# Mutational analysis of a minibinder against a Mut7-C RNAse domain-containing protein

The target was the Mut7-C RNAse domain-containing protein from Ferrimonas balearica.

Target sequence: MNAANPRFLTDAMLIRLARWLRALGYDTLDCPGANDAQLVARANDQQRWLLTRDRALLSELRPATALYIVSQQPLEQLGQVLSHFQLTPTHIPFSRCMLCNRPLVLLSPDVSLPTYASHRTNELCKRCPACNRVYWFGAHANRMTQTLNRAGLLPPG

Starting binder sequence: NEEEEKQLYKLKYQLKYLYIDLEELQEEMKKLKKKIKKSKGSEEGKKLKNEFYEVQEDFKSFLAEYNEIKEEYDKRKRERQ

The predicted pose of the binder on its target:
């Protein structure tokens, strides 16, 4: 494991940020239904940086490591995180499930695909072992990459 | 009971994340339609039209996935009553 890889925990207001961080391969947990004290306890226990827009949480509960997220706009939030931790992603690696944060596993070519992915037989696919979602390099992945490029969040390539 | 409640929350969150994917793909299609109208049959327009169809295929795939999970969620929710 690389020592320079921060791990994150996001509050409920940052679901789009969490999705982007996971897309870029960063370990980013959320806690559905948790109150503020439970969030801070989980972040401290697992040594995660708590990402939040809640100033009162930070001042009153004082998590061990946290970053206040300034903008309401998801790409600006992502930019803040990348800049703060000096992270320089170059592409979307498909290494983590965007829904549940679990590392993806490569599907063998002879495993049958779910209906929604059945036309992707000529592509390398990955699967989330927790929620079974299948991922492939398609138009959406390319458009997500272009979105990051236009926002200046990936190196020009 | 406790395991059913956990499973219901899990499905609910998966639907929230998938809905974000669907919204983004829908917005991408809208933007491409505007660009295609401005290109009026140029070589750039043909390229944009191909991009639109590729995004549309991903949208159909994600919608099918959403509907499968939504159906399971609704079924479990009804059975709890």
């Amino acid at each position: 494991m690389n020592a320079a890889n921060p791990r994150f925990l996001t509050d409920a207001m940052l679901i789009r940020l969490a999705r982007w961080l996971r897309a870029l391969g960063y370990d980013t947990l959320d806690c559905p239904g948790a109150n503020d004290a439970q969030l801070v306890a989980r972040a401290n226990d697992q040594q995660r940086w708590l990402l939040t827009r809640d100033r009162a949480l930070l001042s009153e509960l004082r998590p061990a490591t946290a970053l206040y997220i300034v903008s309401q706009q998801p790409l600006e939030q992502l930019g803040q995180v990348l800049s703060h931790f000096q992270l320089t992603p170059t592409h979307i690696p498909f290494s983590r499930c965007m829904l549940c944060n679990r590392p993806l596993v490569l599907l063998s070519p002879d495993v049958s695909l779910p209906t929604y992915a059945s036309h992707r037989t000529n592509e390398l696919c990955k699967r989330c072992p927790a929620c079974n979602r299948v991922y492939w390099f398609g138009a959406h992945a390319n458009r997500m990459t272009q979105t990051l490029n236009r926002a200046g969040l990936l190196p020009p390539g | 009971n406790e395991e059913e409640e956990k499973q219901l929350y899990k499905l609910k969150y998966q639907l929230k994340y998938l809905y974000i994917d669907l919204e983004e793909l829908q917005e991408e299609m809208k933007k491409l339609k505007k660009k295609i109208k401005k290109s009026k049959g140029s070589e750039e327009g043909k390229k944009l039209k191909n991009e639109f169809y590729e995004v549309q295929e991903d949208f159909k795939s994600f919608l099918a996935e959403y509907n499968e999970i939504k159906e399971e969620y609704d079924k479990r929710k009804r059975e709890r009553q």

All structures and binding effects described here were computed, not measured.

## 1. K10L+L25I+F62K

Relative to the starting design, the first reference, K10L+L25I+F62K was predicted to impair binding. The candidate could not be placed reliably on the target. In the reference, binder K10 had no stable contact, L25 in helix 1 lay against target H140, and F62 in helix 2 against target W136 and H140. Putting a charge beside those rings may have been costly, although no mutation was tested alone.

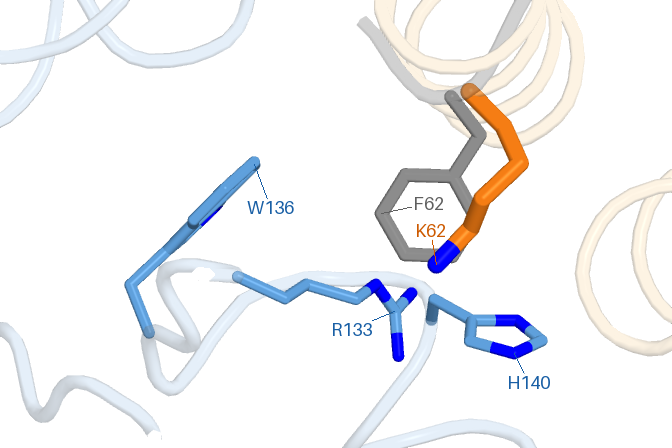
F62K near target R133, W136 and H140, with the old side chain gray, the new one orange and target residues blue. The close-ups each come from a single predicted structure, whose polar contacts are dashed; the text counts only contacts that most of the models share.

## 2. F59Y

F59Y left predicted binding essentially unchanged and was not retained. Neither ring at this helix 2 position engaged the target consistently, so the added hydroxyl presumably had little to contribute.

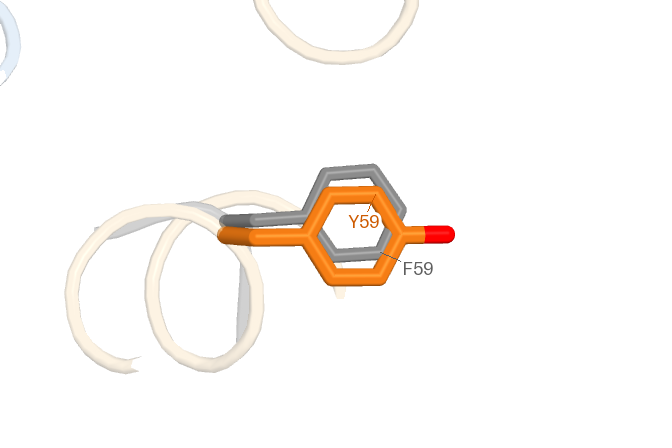
F59Y, with no target residue near enough to be drawn.

## 3. D58S

D58S was predicted to diminish binding. In the reference, this helix 2 aspartate formed a salt bridge with target R120 and hydrogen-bonded to the backbone of A139 and H140. The serine candidate gave no dependable complex, suggesting that a short, neutral hydroxyl could not replace the carboxylate.

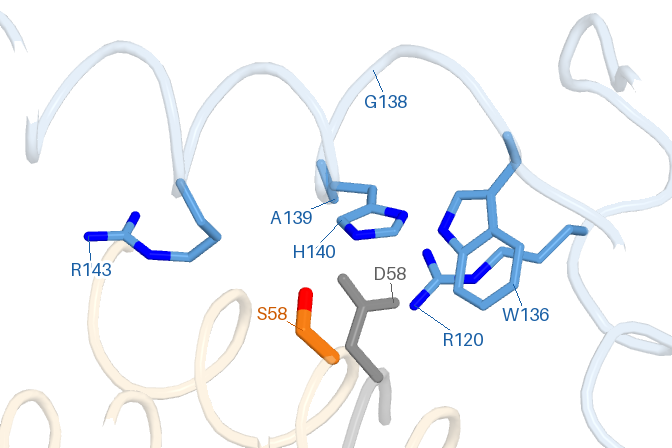
D58S beside target R120, W136, A139, H140 and R143.

## 4. Y17N

Y17N was predicted to be roughly neutral, and the reference stood. In helix 1, the tyrosine had rested on target I15, R19 and L99 and hydrogen-bonded to R22 and D30. Asparagine gave up those bonds but stayed against I15 and L99 and hydrogen-bonded to R19, which may have compensated.

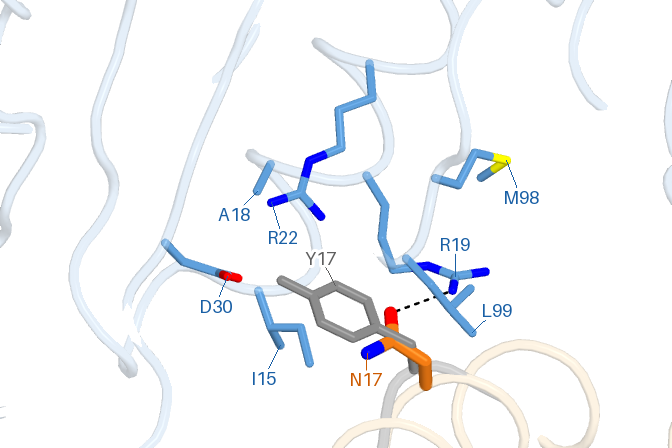
Y17N among target I15, R19, R22, D30 and L99.

## 5. I20L+S61E+E68D

A large predicted loss followed I20L+S61E+E68D. No reliable binding mode emerged. Binder I20 had packed against target I15, R16 and R19, S61 had fitted against Y116 and W136, and E68 had only grazed T115 and Y116. Glutamate may have been too bulky for position 61, but its effect could not be separated from the others.

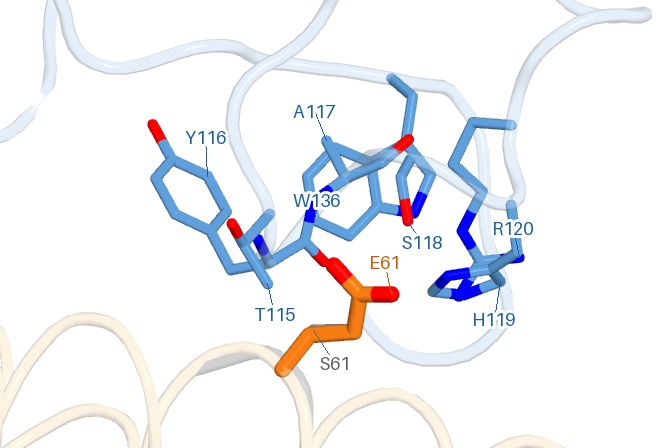
S61E, overlaid on the reference pose, near target Y116, H119, R120 and W136.

## 6. E57D

E57D was predicted to improve binding and became the reference. The helix 2 glutamate had made only marginal contact with target H119 and R120. Aspartate packed against and hydrogen-bonded to H119, and engaged R120 through a salt bridge and a backbone hydrogen bond. Binder S61 also gained a hydrogen bond to R120. The shorter side chain apparently positioned the same charge better for this target loop.

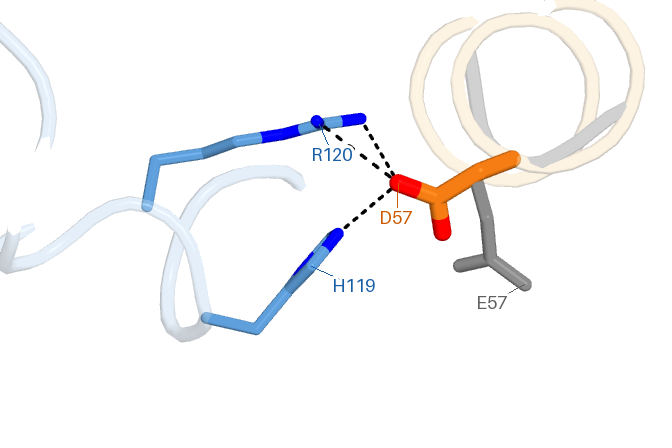
E57D beside target H119 and R120.

## 7. Y13M+L25G+E28L

The helix 1 combination Y13M+L25G+E28L was expected to reduce affinity. Binder Y13 had rested on target P32, L25 on H140, and E28 had formed a salt bridge with R143. Afterwards, M13 merely brushed I15, and G25 and L28 scarcely reached R143. Lost packing and lost charge pairing were both plausible causes.

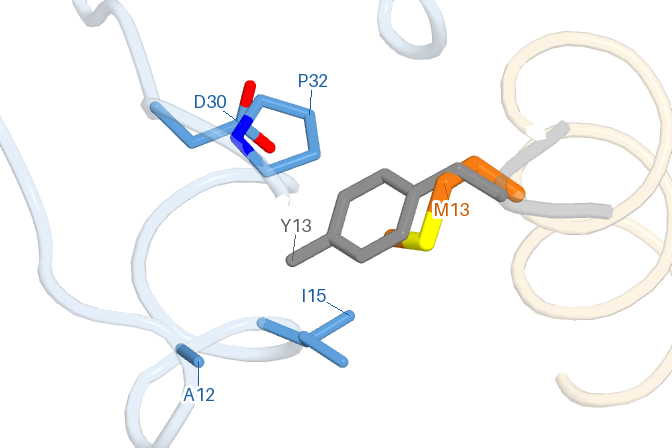
Y13M near target A12, I15, D30 and P32.

## 8. Y9H+I20K+D57S

Y9H+I20K+D57S was predicted to impair binding severely. The complex could not be modelled with confidence. Binder Y9 had contacted target G33. Lysine at position 20 would bring positive charge toward target R16 and R19, while serine at 57 removed the carboxylate paired with R120. Either could have contributed.

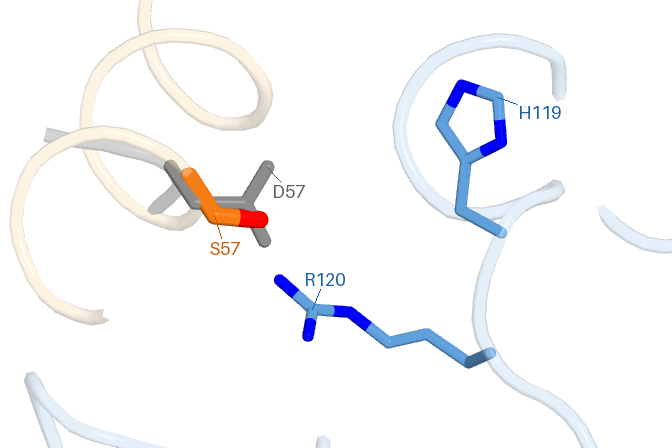
D57S beside target H119 and R120.

## 9. Y17K+E28N+F62K

For Y17K+E28N+F62K, the result was a large predicted loss. The binder's placement was uncertain. The mutations removed aromatic rings that had contacted target I15, L99 and W136, along with the acid paired with R143. Each also made the binder more positive, which probably suited this arginine-rich surface poorly.

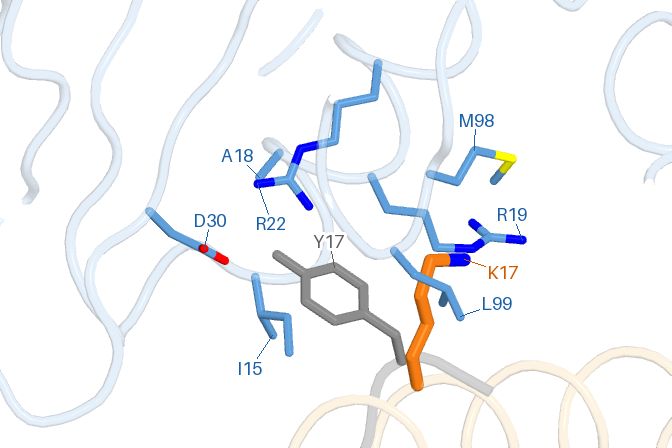
Y17K, superimposed on the reference pose, among target I15, R19, R22, D30 and L99.

## 10. V55L

V55L was predicted to boost binding substantially and was carried forward alongside E57D. Valine in helix 2 had hardly reached target A139 and R143, whereas leucine packed against both and against H140. Binder D58 also gained a hydrogen bond to H140. The longer hydrophobic side chain likely filled a gap against this target helix.

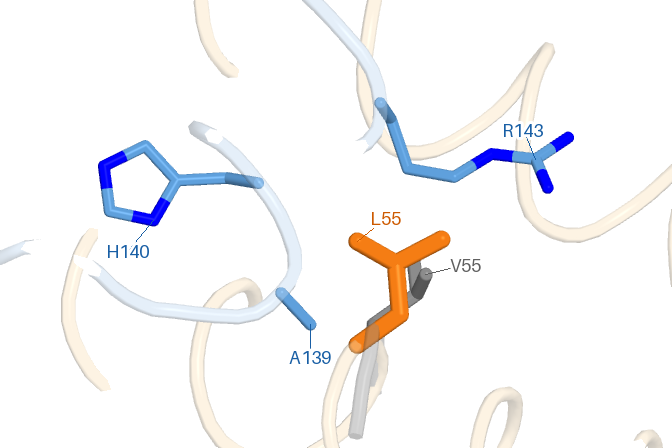
V55L against target A139, H140 and R143.

## 11. D58A

D58A was expected to reduce affinity. Alanine still touched target W136 but lost the salt bridge to R120 and the hydrogen bonds to W136, A139 and H140. Binder S61 also lost its bond to R120. Together with D58S, this suggested that the carboxylate anchored a polar network.

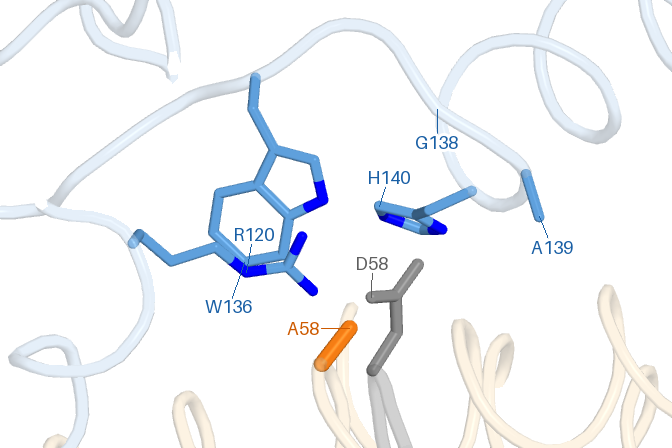
D58A near target R120, W136, A139 and H140.

## 12. Y13T

Y13T produced a predicted loss. The tyrosine had spanned target D30 and P32, while threonine reached only P32. A short, branched side chain probably covered too little of this loop.

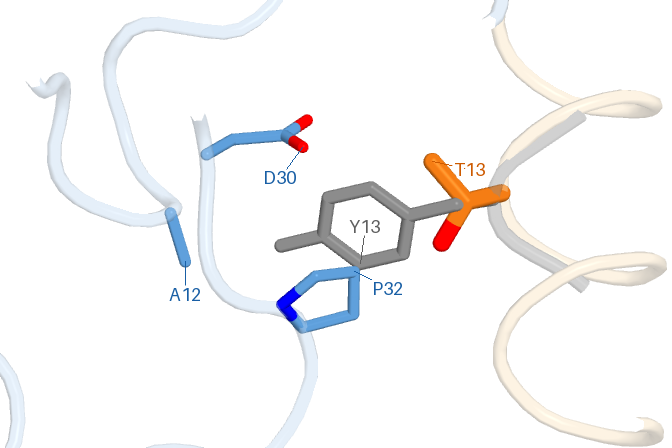
Y13T beside target A12, D30 and P32.

## 13. S61G

S61G was predicted to diminish binding. Serine had hydrogen-bonded to target R120 and the Y116 backbone while lying against W136. Glycine retained only glancing contact with Y116 and W136, and binder D57 lost its hydrogen bond to H119. New hydrogen bonds from helix 1 apparently did not offset the missing hydroxyl, and glycine may also have destabilized helix 2.

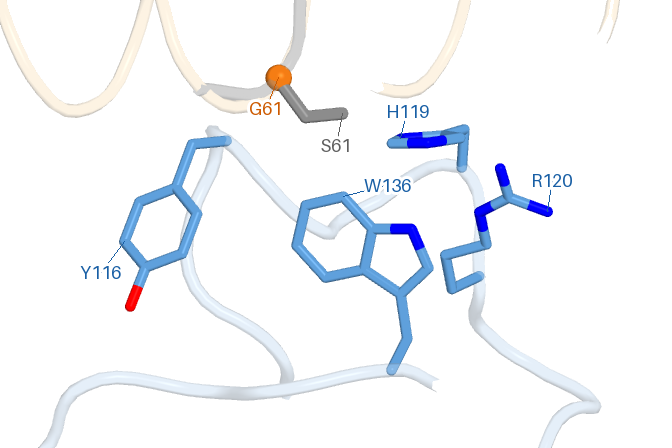
S61G near target Y116, H119, R120 and W136.

## 14. Y17D

Y17D was predicted to impair binding sharply. Aspartate formed salt bridges with target R19 and R133 and still touched L99, but lost the packing on I15 and the hydrogen bonds to R22 and D30. Binder Y13, L18 and L55 also lost packing contacts. Because the similarly sized asparagine had been tolerated in the starting design, the likelier problem was a charge in this partly hydrophobic site near target D30.

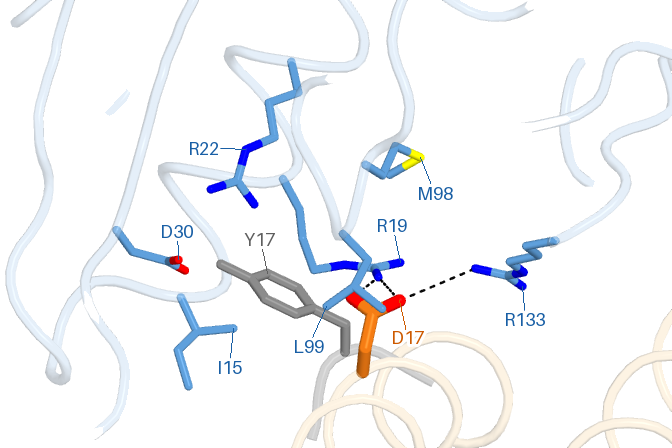
Y17D among target I15, R19, R22, D30, L99 and R133.

## 15. D21I+E28D+E65M

D21I+E28D+E65M gave a predicted gain and became the reference. In helix 1, I21 exchanged the aspartate's salt bridges with target R19 and R133 for packing on H140, while D28 preserved the pairing with R143. In helix 2, M65 gave up a salt bridge to R133, kept packing against Y116 and R133, and additionally reached W136. Hydrophobic contact with the target's rings may have outweighed the lost charge pairs, though no single mutation could be credited.

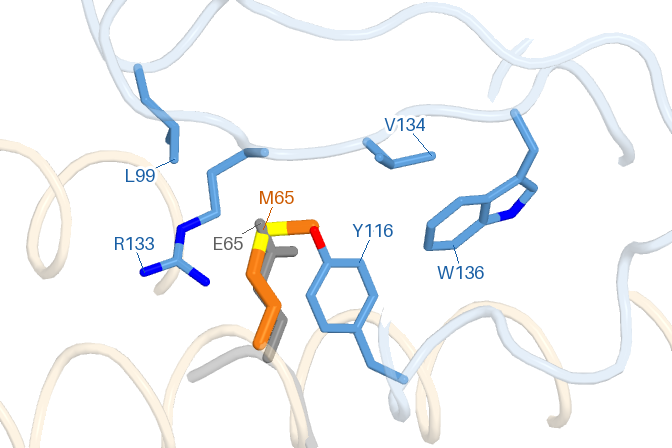
E65M near target L99, Y116, R133 and W136.

## 16. I20P

I20P was predicted to impair binding and was discarded. Isoleucine had contacted target I15, R16 and R19, but proline reached only R16. Lacking a backbone NH, proline may also have distorted helix 1.

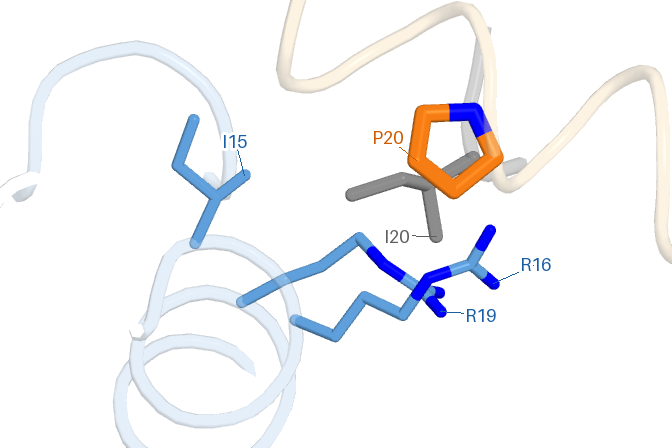
I20P beside target I15, R16 and R19.

## Final design and target preferences

The best design was candidate 15, carrying D21I+E28D+V55L+E57D+E65M. It had a confidently modelled interface and a large predicted gain over the starting design.

Final binder sequence: NEEEEKQLYKLKYQLKYLYIILEELQEDMKKLKKKIKKSKGSEEGKKLKNEFYELQDDFKSFLAMYNEIKEEYDKRKRERQ

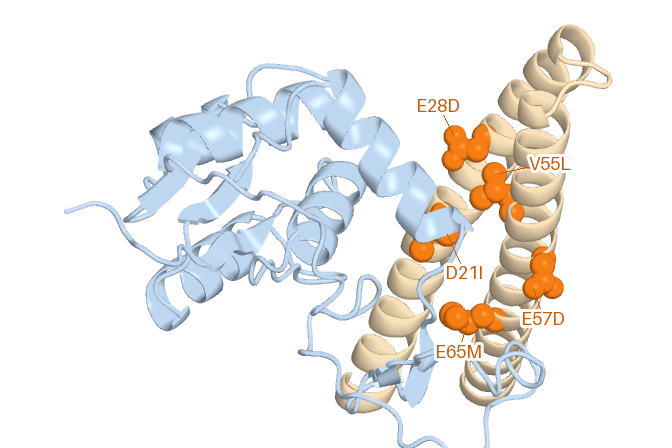
The final complex, with the target pale blue, the binder pale orange and side chains that differ from the start as orange spheres.

On binder helix 2, the predictions favored leucine at 55 against target A139 and R143, aspartates at 57 and 58 around R120, and a small hydroxyl side chain at 61. On helix 1, they favored a large aromatic at 13 over target D30 and P32, an uncharged residue at 17 against I15 and L99, and isoleucine at 20.

Support was less direct for hydrophobic side chains at binder 21, 25, 62 and 65 around target Y116, W136 and H140, and for an acid at 28 facing R143, since these positions changed only in combinations.

The predictions disfavored trimming binder 13, 58 or 61, and placing proline at 20 or aspartate at 17. Every candidate that added lysine to the interface also fared worse, although always alongside other mutations. Despite the target's many arginines, the models favored well-placed acids combined with close hydrophobic packing over simply adding salt bridges.